User: The surface this minibinder covers on its target, a bacterial DUF5615 domain-containing protein, spans strands, helices and the loops beside them. What does it offer a binder?

Target: MLILFDHSTPAPLASFLTGHMVTKAKDRGWDRLTNGDLLAEAERAGFDVLLTADNNMRYQQNLTGRRLALVVLSTPQWPRVRLHVERIAAVVNAVTPGSYVEVDIPF

Starting binder: QGLETRKKRYVRIFRPQLEAIKKELPPQIYESVKRNIERLAKAKSPPEIRFLVRELRLTMAQIREHIRAARAAQ

Predicted structure:
């Protein structure tokens, strides 16, 4: 799938998402968009998944009519995220168009 | 007006480029890019056409780099 990372998503996670292609929002000049505008731009550009650690994205849960899936990590901290990369990859592999998934990463 | 002709030209470039590398791509990446090329083919508004051409150029460049890196790892 074509996956977009926002500014909050730890960049090292990309190497554990085998079989996908990761783009960073900053590399498209989208790093200053509001959450709603980022979702709209990602959908328009033809991304399949927006992967974020910004908890405010949960207010964007209504993806009705969109193909873009939204996956929200509960923390941006790589040392914690690193311990769960296999579970995160499994969630990403299982998403369907317009799905919304929160991934709780415990301490 | 010439934008429809340019759109058709880009579609004629992107489709063969994607098909030539299909076997080197994960199926879900191939299907996603194919869908986006078909979105370009159906696009009618000039801003949408310009946007999709730019995005597909960037995606194809990223794919070429990915394949180059994978070949080098062999």
């Amino acid at each position: 799938m074509l996956i977009l990372f926002d500014h909050s998503t730890p960049a090292p996670l990309a190497s554990f998402l085998t079989g996908h292609m990761v783009t960073k929002a900053k590399d498209r000049g989208w790093d200053r968009l509001t959450n709603g505008d980022l979702l709209a731009e990602a959908e328009r550009a033809g991304f399949d998944v927006l992967l974020t650690a910004d908890n405010n994205m949960r207010y964007q849960q209504n993806l009705t009519g969109r193909r873009l899936a939204l996956v929200v990590l509960s923390t941006p901290q790589w040392p914690r995220v690193r311990l769960h990369v296999e579970r995160i990859a499994a969630v990403v592999n299982a998403v369907t168009p317009g799905s919304y998934v929160e991934v709780d990463i415990p301490f | 007006q010439g934008l429809e002709t340019r759109k058709k030209r880009y579609v004629r470039i992107f489709r063969p480029q994607l098909e030539a590398i299909k076997k080197e791509l994960p199926p879900q990446i191939y299907e996603s890019v194919k869908r986006n090329i078909e979105r370009l083919a159906k696009a009618k508004s000039p801003p949408e056409i310009r946007f999709l051409v730019r995005e597909l150029r960037l995606t194809m460049a990223q794919i070429r780099e990915h394949i180059r890196a994978a070949r080098a790892a062999q």

Reply: It offers nonpolar side chains such as L2, M21 and W30, charged ones such as R28, R44 and D48, and exposed backbone for hydrogen bonds. The binder meets them with its second and third helices. All structures and outcomes here are computed, so experiments might show something different. Each round is compared with the parent sequence, the best design up to that point.

User: Binder H66, in the third helix, rests against target M21. What does H66F do?

Reply: The modelled interface improves, and F66 enters the parent sequence. It only grazes target H20 and M21. A nonpolar ring may suit the methionine, though such light contact explains little.

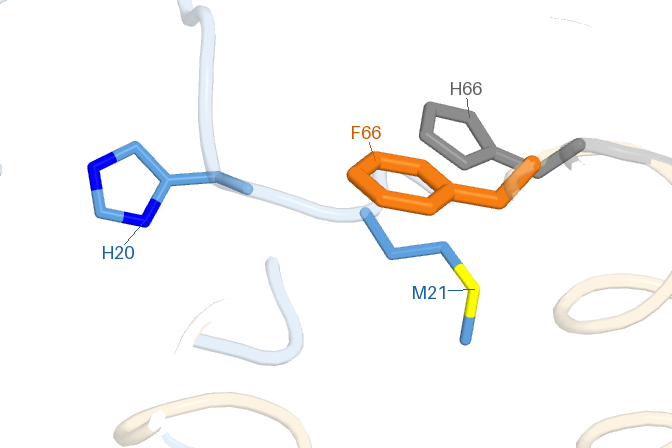
H66F beside target H20 and M21, with the old side chain gray, the new one orange and target residues blue. The close-ups each come from a single predicted structure, whose polar contacts are dashed; the discussion ignores those that don't recur across predictions.

User: Binder R35 forms a salt bridge with target D48 near target R67, while binder F51 lies against target W30, E41, R44 and A45. What about R35W+F51K?

Reply: Predicted binding is weaker, so neither is kept. W35 touches target R67 without the D48 bridge, and K51 pairs with target E41 and touches R44. The new charge pair probably cannot repay the lost bridge and aromatic packing.

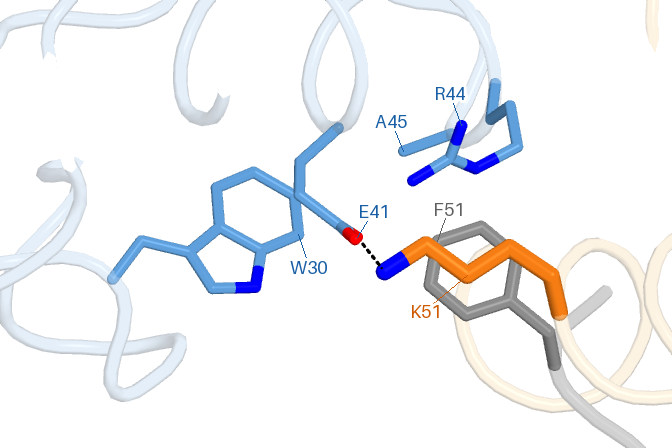
F51K with target W30, E41, R44 and A45.

User: Binder Q28 touches target M1 and hydrogen-bonds to the target's G19 backbone, I29 meets target M1, H20 and M21, and I63 meets M21 too. How does Q28L+I29H+I63V fare?

Reply: The modelled interface deteriorates sharply, and the parent sequence stays. No reliable bound arrangement emerges. Polar histidine may fit poorly between the target methionines, but its effect is not isolated.

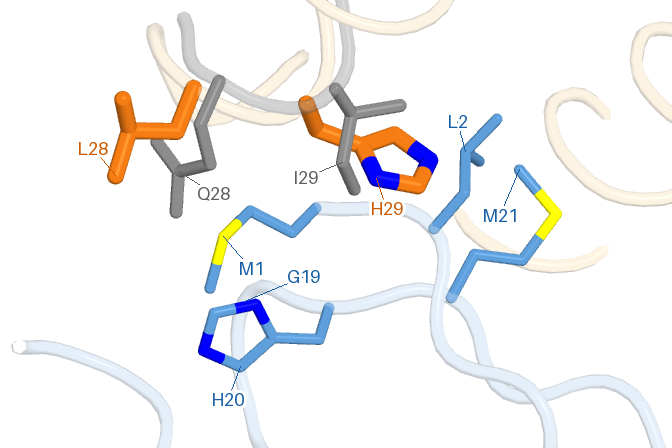
I29H and Q28L with target M1, L2, G19, H20 and M21.

User: And Q28Y+R35Y, replacing the binder's links to target G19 and D48?

Reply: The predicted effect is strongly negative, and both are dropped. Y28 only brushes target M1, and Y35 leans on target R67. Losing the hydrogen bond and salt bridge together is the likely cost.

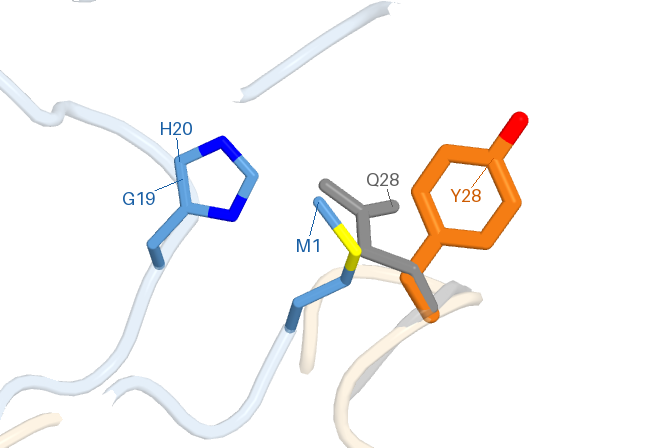
Q28Y near target M1, G19 and H20.

User: Binder P26 touches target G19, and S32 touches target L2 and hydrogen-bonds to D48. Binder E55 bridges to target R28 and contacts W30 and A45. What follows from P26S+S32W+E55R?

Reply: Predicted binding is much weaker, so the set is discarded. The binder's placement becomes uncertain. Tryptophan may crowd the serine's site, and arginine may repel target R28.

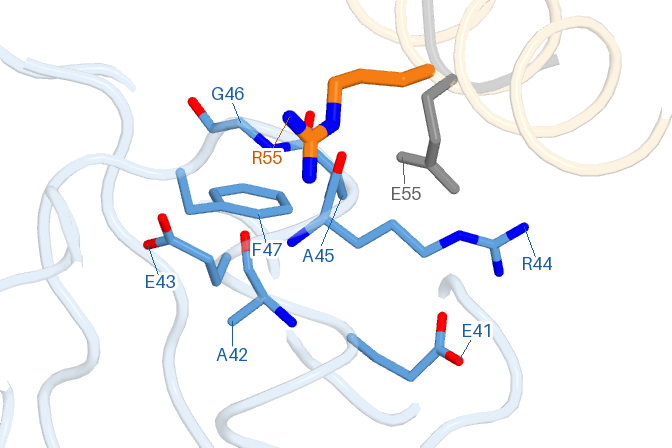
E55R, overlaid on the earlier design's pose, with target E41, R44, A45 and F47.

User: Binder L52, in the third helix, just grazes target R44. What does L52E bring?

Reply: The modelled interface deteriorates, and leucine stays. E52 also just grazes target R44, forming no salt bridge, while binder E55 loses its packing against target R28. The added charge may disturb that nearby glutamate.

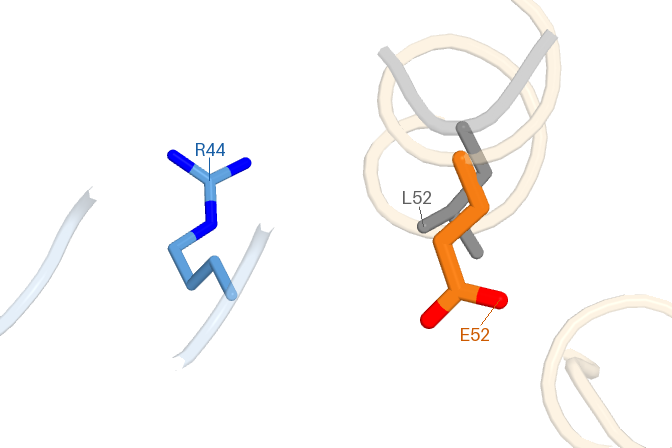
L52E beside target R44.

User: Binder E48 and E55 form salt bridges with target R44 and R28 respectively, and binder L58 rests on that same R28. What about E48L+E55W+L58F?

Reply: The predicted effect is large and negative, so none carries forward. There is no dependable pose to inspect. Removing both bridges while adding bulky rings plausibly spoils the fit.

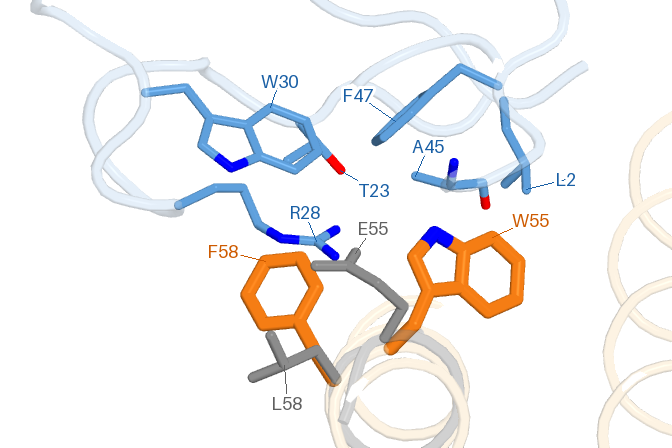
E55W and L58F with target L2, T23, R28, W30, A45 and F47.

User: Binder I29, in the second helix, sits against target M1, H20 and M21. What happens with I29Y alone?

Reply: Predicted binding is far weaker, and isoleucine remains. This one change leaves the binder without a well-defined placement, suggesting that the site cannot hold a large ring.

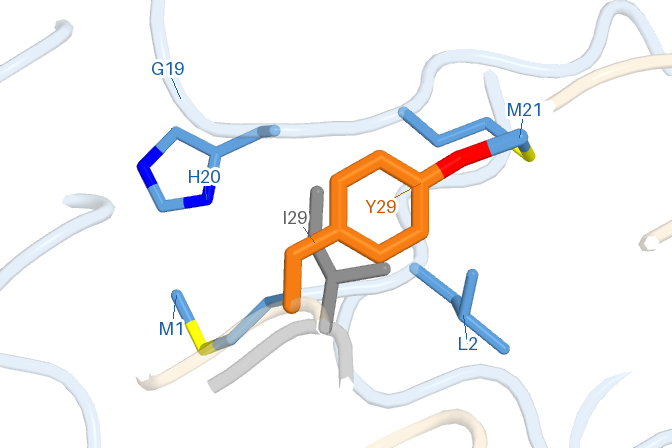
I29Y among target M1, L2, G19, H20 and M21.

User: Binder E55 pairs with target R28, while Q62 touches target M21 and hydrogen-bonds to T23 and the V22 backbone. How does E55M+Q62E do?

Reply: The modelled interface improves, and both join the parent sequence. M55 packs against target W30 and A45. E62 loses the V22 bond but keeps target M21 and T23 and takes over the R28 bridge, while binder T59 gains a hydrogen bond to that arginine. The pair seems to divide the work, with methionine covering nonpolar surface and glutamate meeting the charge from another position.

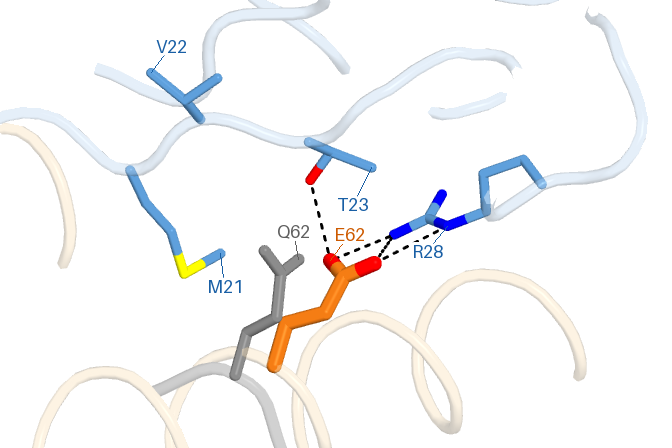
Q62E with target M21, V22, T23 and R28.

User: Binder K23, in the first helix, has no consistent target contact. What does K23S do?

Reply: Predicted binding is about the same, and lysine stays. Serine makes no lasting contact either, probably because the position lies outside the interface.

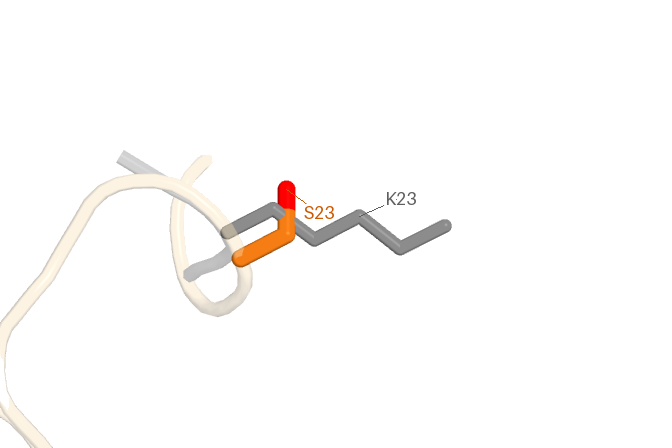
K23S, with no target residue close enough to draw.

User: Binder Q1, in the terminal loop, also lacks a steady partner. And Q1M?

Reply: The predicted effect is neutral, so the parent sequence stands. Methionine likewise stays clear of the target, apparently with nothing to pack against.

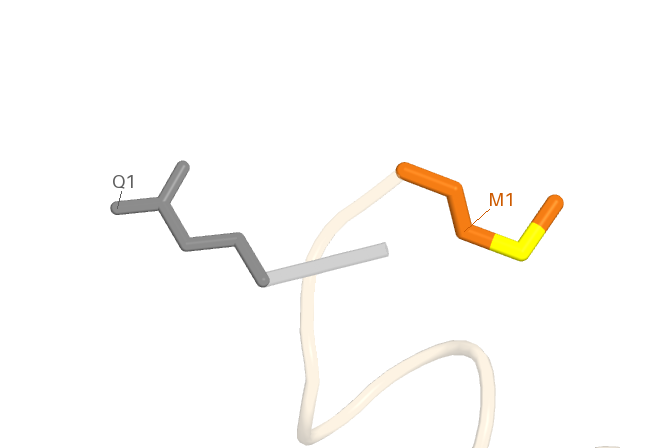
Q1M, with the old binder overlaid on the new pose and no target residue close enough to draw.

User: Binder R35 bridges to target D48, and N36 and R39 hydrogen-bond to the target backbone at G46 and R44. What comes of R35L+N36L+R39F?

Reply: The modelled interface deteriorates severely, and the changes are set aside. No convincing complex forms in the prediction. These nonpolar side chains cannot supply the polar bonds that probably position the second helix.

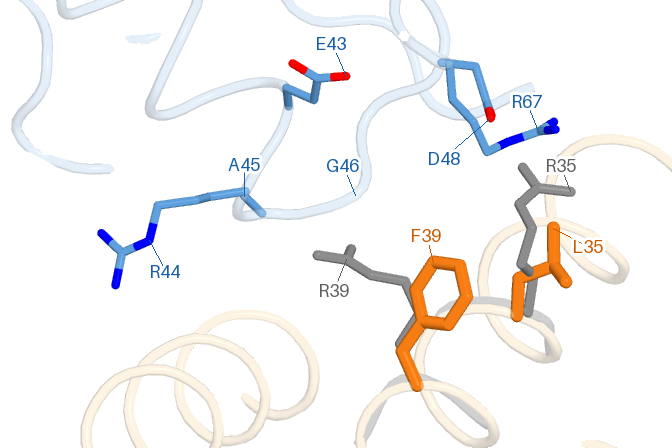
R39F and R35L, overlaid on the earlier design's pose, with target R44, G46, D48 and R67.

User: Binder P26, R35 and L58 contact target G19, D48 and R28 respectively. What about P26S+R35V+L58F?

Reply: Much weaker binding is predicted, leaving the parent sequence as it was. The pose is unreliable. Valine cannot bridge to target D48, a plausible cost, although the other changes may contribute.

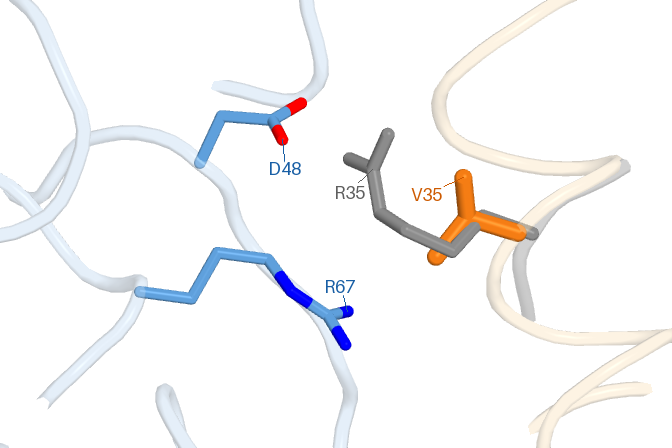
R35V near target D48 and R67.

User: Binder N36 bonds to target G46, while L58 touches target R28 and E62 pairs with it. How does N36F+L58M+E62R turn out?

Reply: Its predicted effect is heavily negative, and nothing is retained. The binder has no clear placement. R62 may repel target R28, and phenylalanine cannot make asparagine's hydrogen bond.

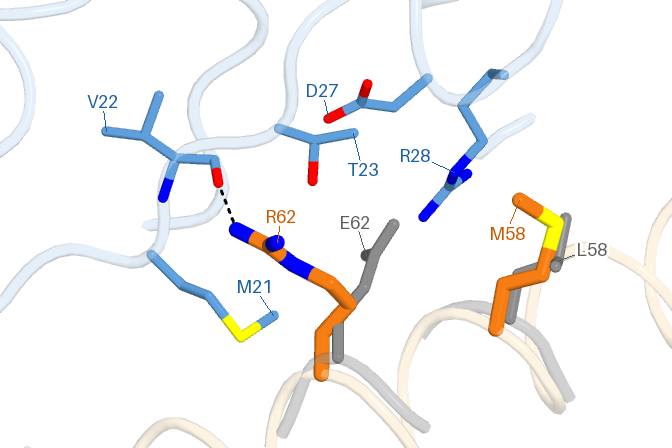
E62R and L58M with target M21, T23, D27 and R28.

User: Binder I29 now touches target G19, H20 and M21, and F66 touches M21 as well. What does I29V+F66Y do?

Reply: Predicted binding is essentially unchanged, so neither is adopted. V29 keeps target H20 and M21, and Y66 still meets M21. These conservative swaps seem to preserve the main packing.

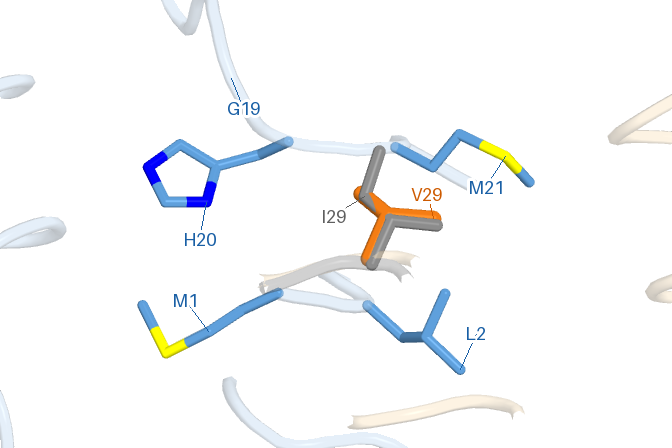
I29V with target M1, L2, G19, H20 and M21.

User: Binder V33 rests on target L2, and binder E48 and E62 bridge to target R44 and R28. What about V33A+E48D+E62Y?

Reply: The modelled interface deteriorates greatly, and the parent sequence holds. Contacts cannot be assigned with confidence. Tyrosine removes the charge facing target R28, and the shorter side chains may not reach their partners.

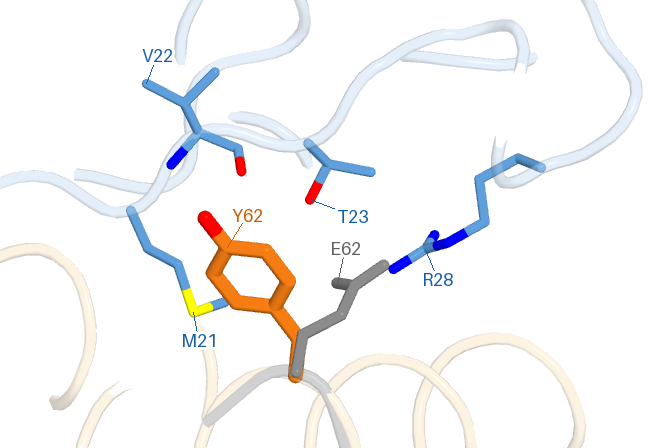
E62Y, overlaid on the earlier design's pose, with target M21, V22, T23 and R28.

User: Binder I29 lies along target G19 to M21, while L58 touches target R28 and T59 hydrogen-bonds to it. How does I29T+L58M+T59I fare?

Reply: Predicted binding is far weaker, and the set is dropped. T29 hydrogen-bonds to the target backbone at M1 and G19, M58 still meets target R28, and I59 only skims target L2, M21 and A45. Binder N36, F51 and M55 lose packing against target G46, E41 and W30 respectively. The new bonds apparently cannot offset this wider loosening and the lost bond to target R28.

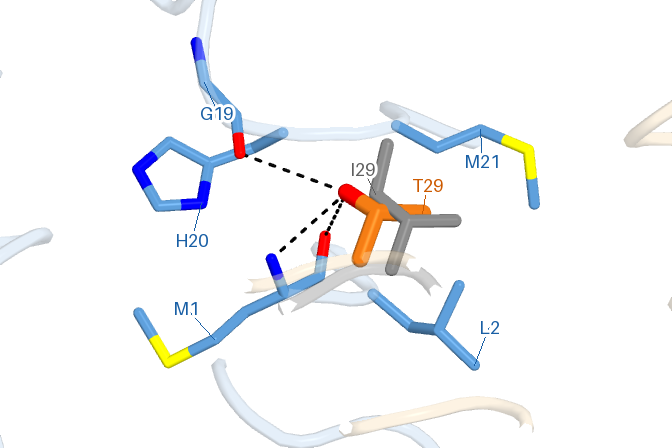
I29T among target M1, L2, G19, H20 and M21.

User: Binder I29 and T59 have those same starting contacts, and S32 hydrogen-bonds to target D48. What does I29D+S32N+T59D give?

Reply: A strongly negative predicted effect, so none is kept. No trustworthy pose results. Placing a charge in the nonpolar site at binder position 29 is one possible cause.

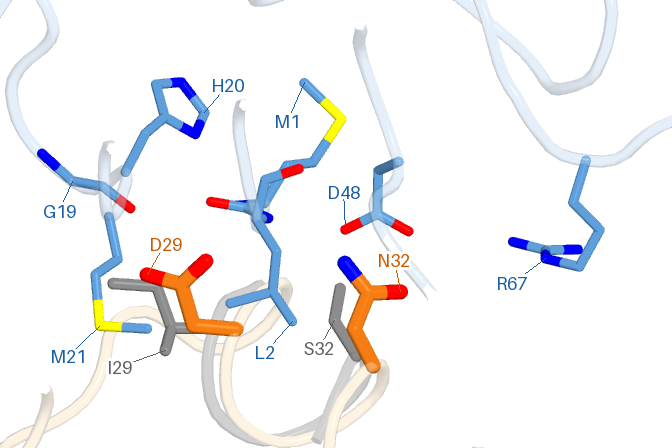
I29D and S32N, overlaid on the earlier design's pose, with target L2, H20, M21 and D48.

User: Binder Q28 touches target M1 and bonds to the G19 backbone, while I29 and I63 both meet target M21. What about Q28K+I29V+I63A?

Reply: Predicted binding is stronger, and all three enter the parent sequence. K28 keeps target M1 without the G19 bond, V29 touches target M1, H20 and M21, and A63 still reaches M21. Smaller side chains might let the helices settle better, but the contacts do not clearly explain the gain.

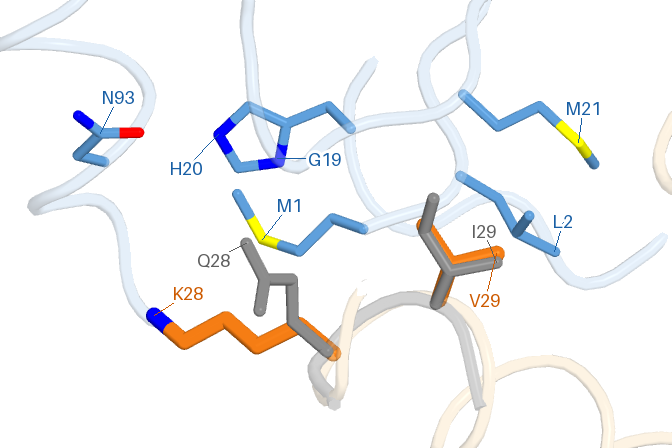
I29V and Q28K with target M1, G19, H20, M21 and N93.

User: Which design is best overall?

Reply: It carries Q28K+I29V+E55M+Q62E+I63A+H66F, with a confidently modelled interface and far stronger predicted binding than the start.

Final binder: QGLETRKKRYVRIFRPQLEAIKKELPPKVYESVKRNIERLAKAKSPPEIRFLVRMLRLTMAEAREFIRAARAAQ

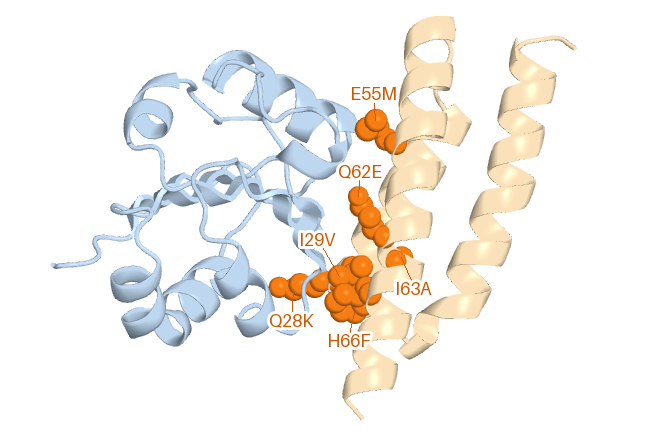
The whole final complex, with the target pale blue, the binder pale orange and side chains that differ from the start as orange spheres.

User: What does this target want from a binder?

Reply: Around target M1, L2 and M21, the predictions favor nonpolar packing: valine or isoleucine at binder position 29, supported by V33, A63 and F66. Over target W30 and A45 they favor binder M55, with aromatic F51 alongside. Target R28 suits an acidic partner, supplied by binder E62 with help from L58 and T59. The favored designs also keep the second helix's polar bonds, from binder S32 and R35 to target D48, and from N36 and R39 to the target backbone.

The predictions disfavor tyrosine at binder position 29 and glutamate at 52. Less certainly, because the changes come in groups, they argue against polar residues at 29, uncharged replacements for R35, nonpolar ones for N36 and R39, and arginine or bulky rings at binder positions 55 and 62, facing target R28.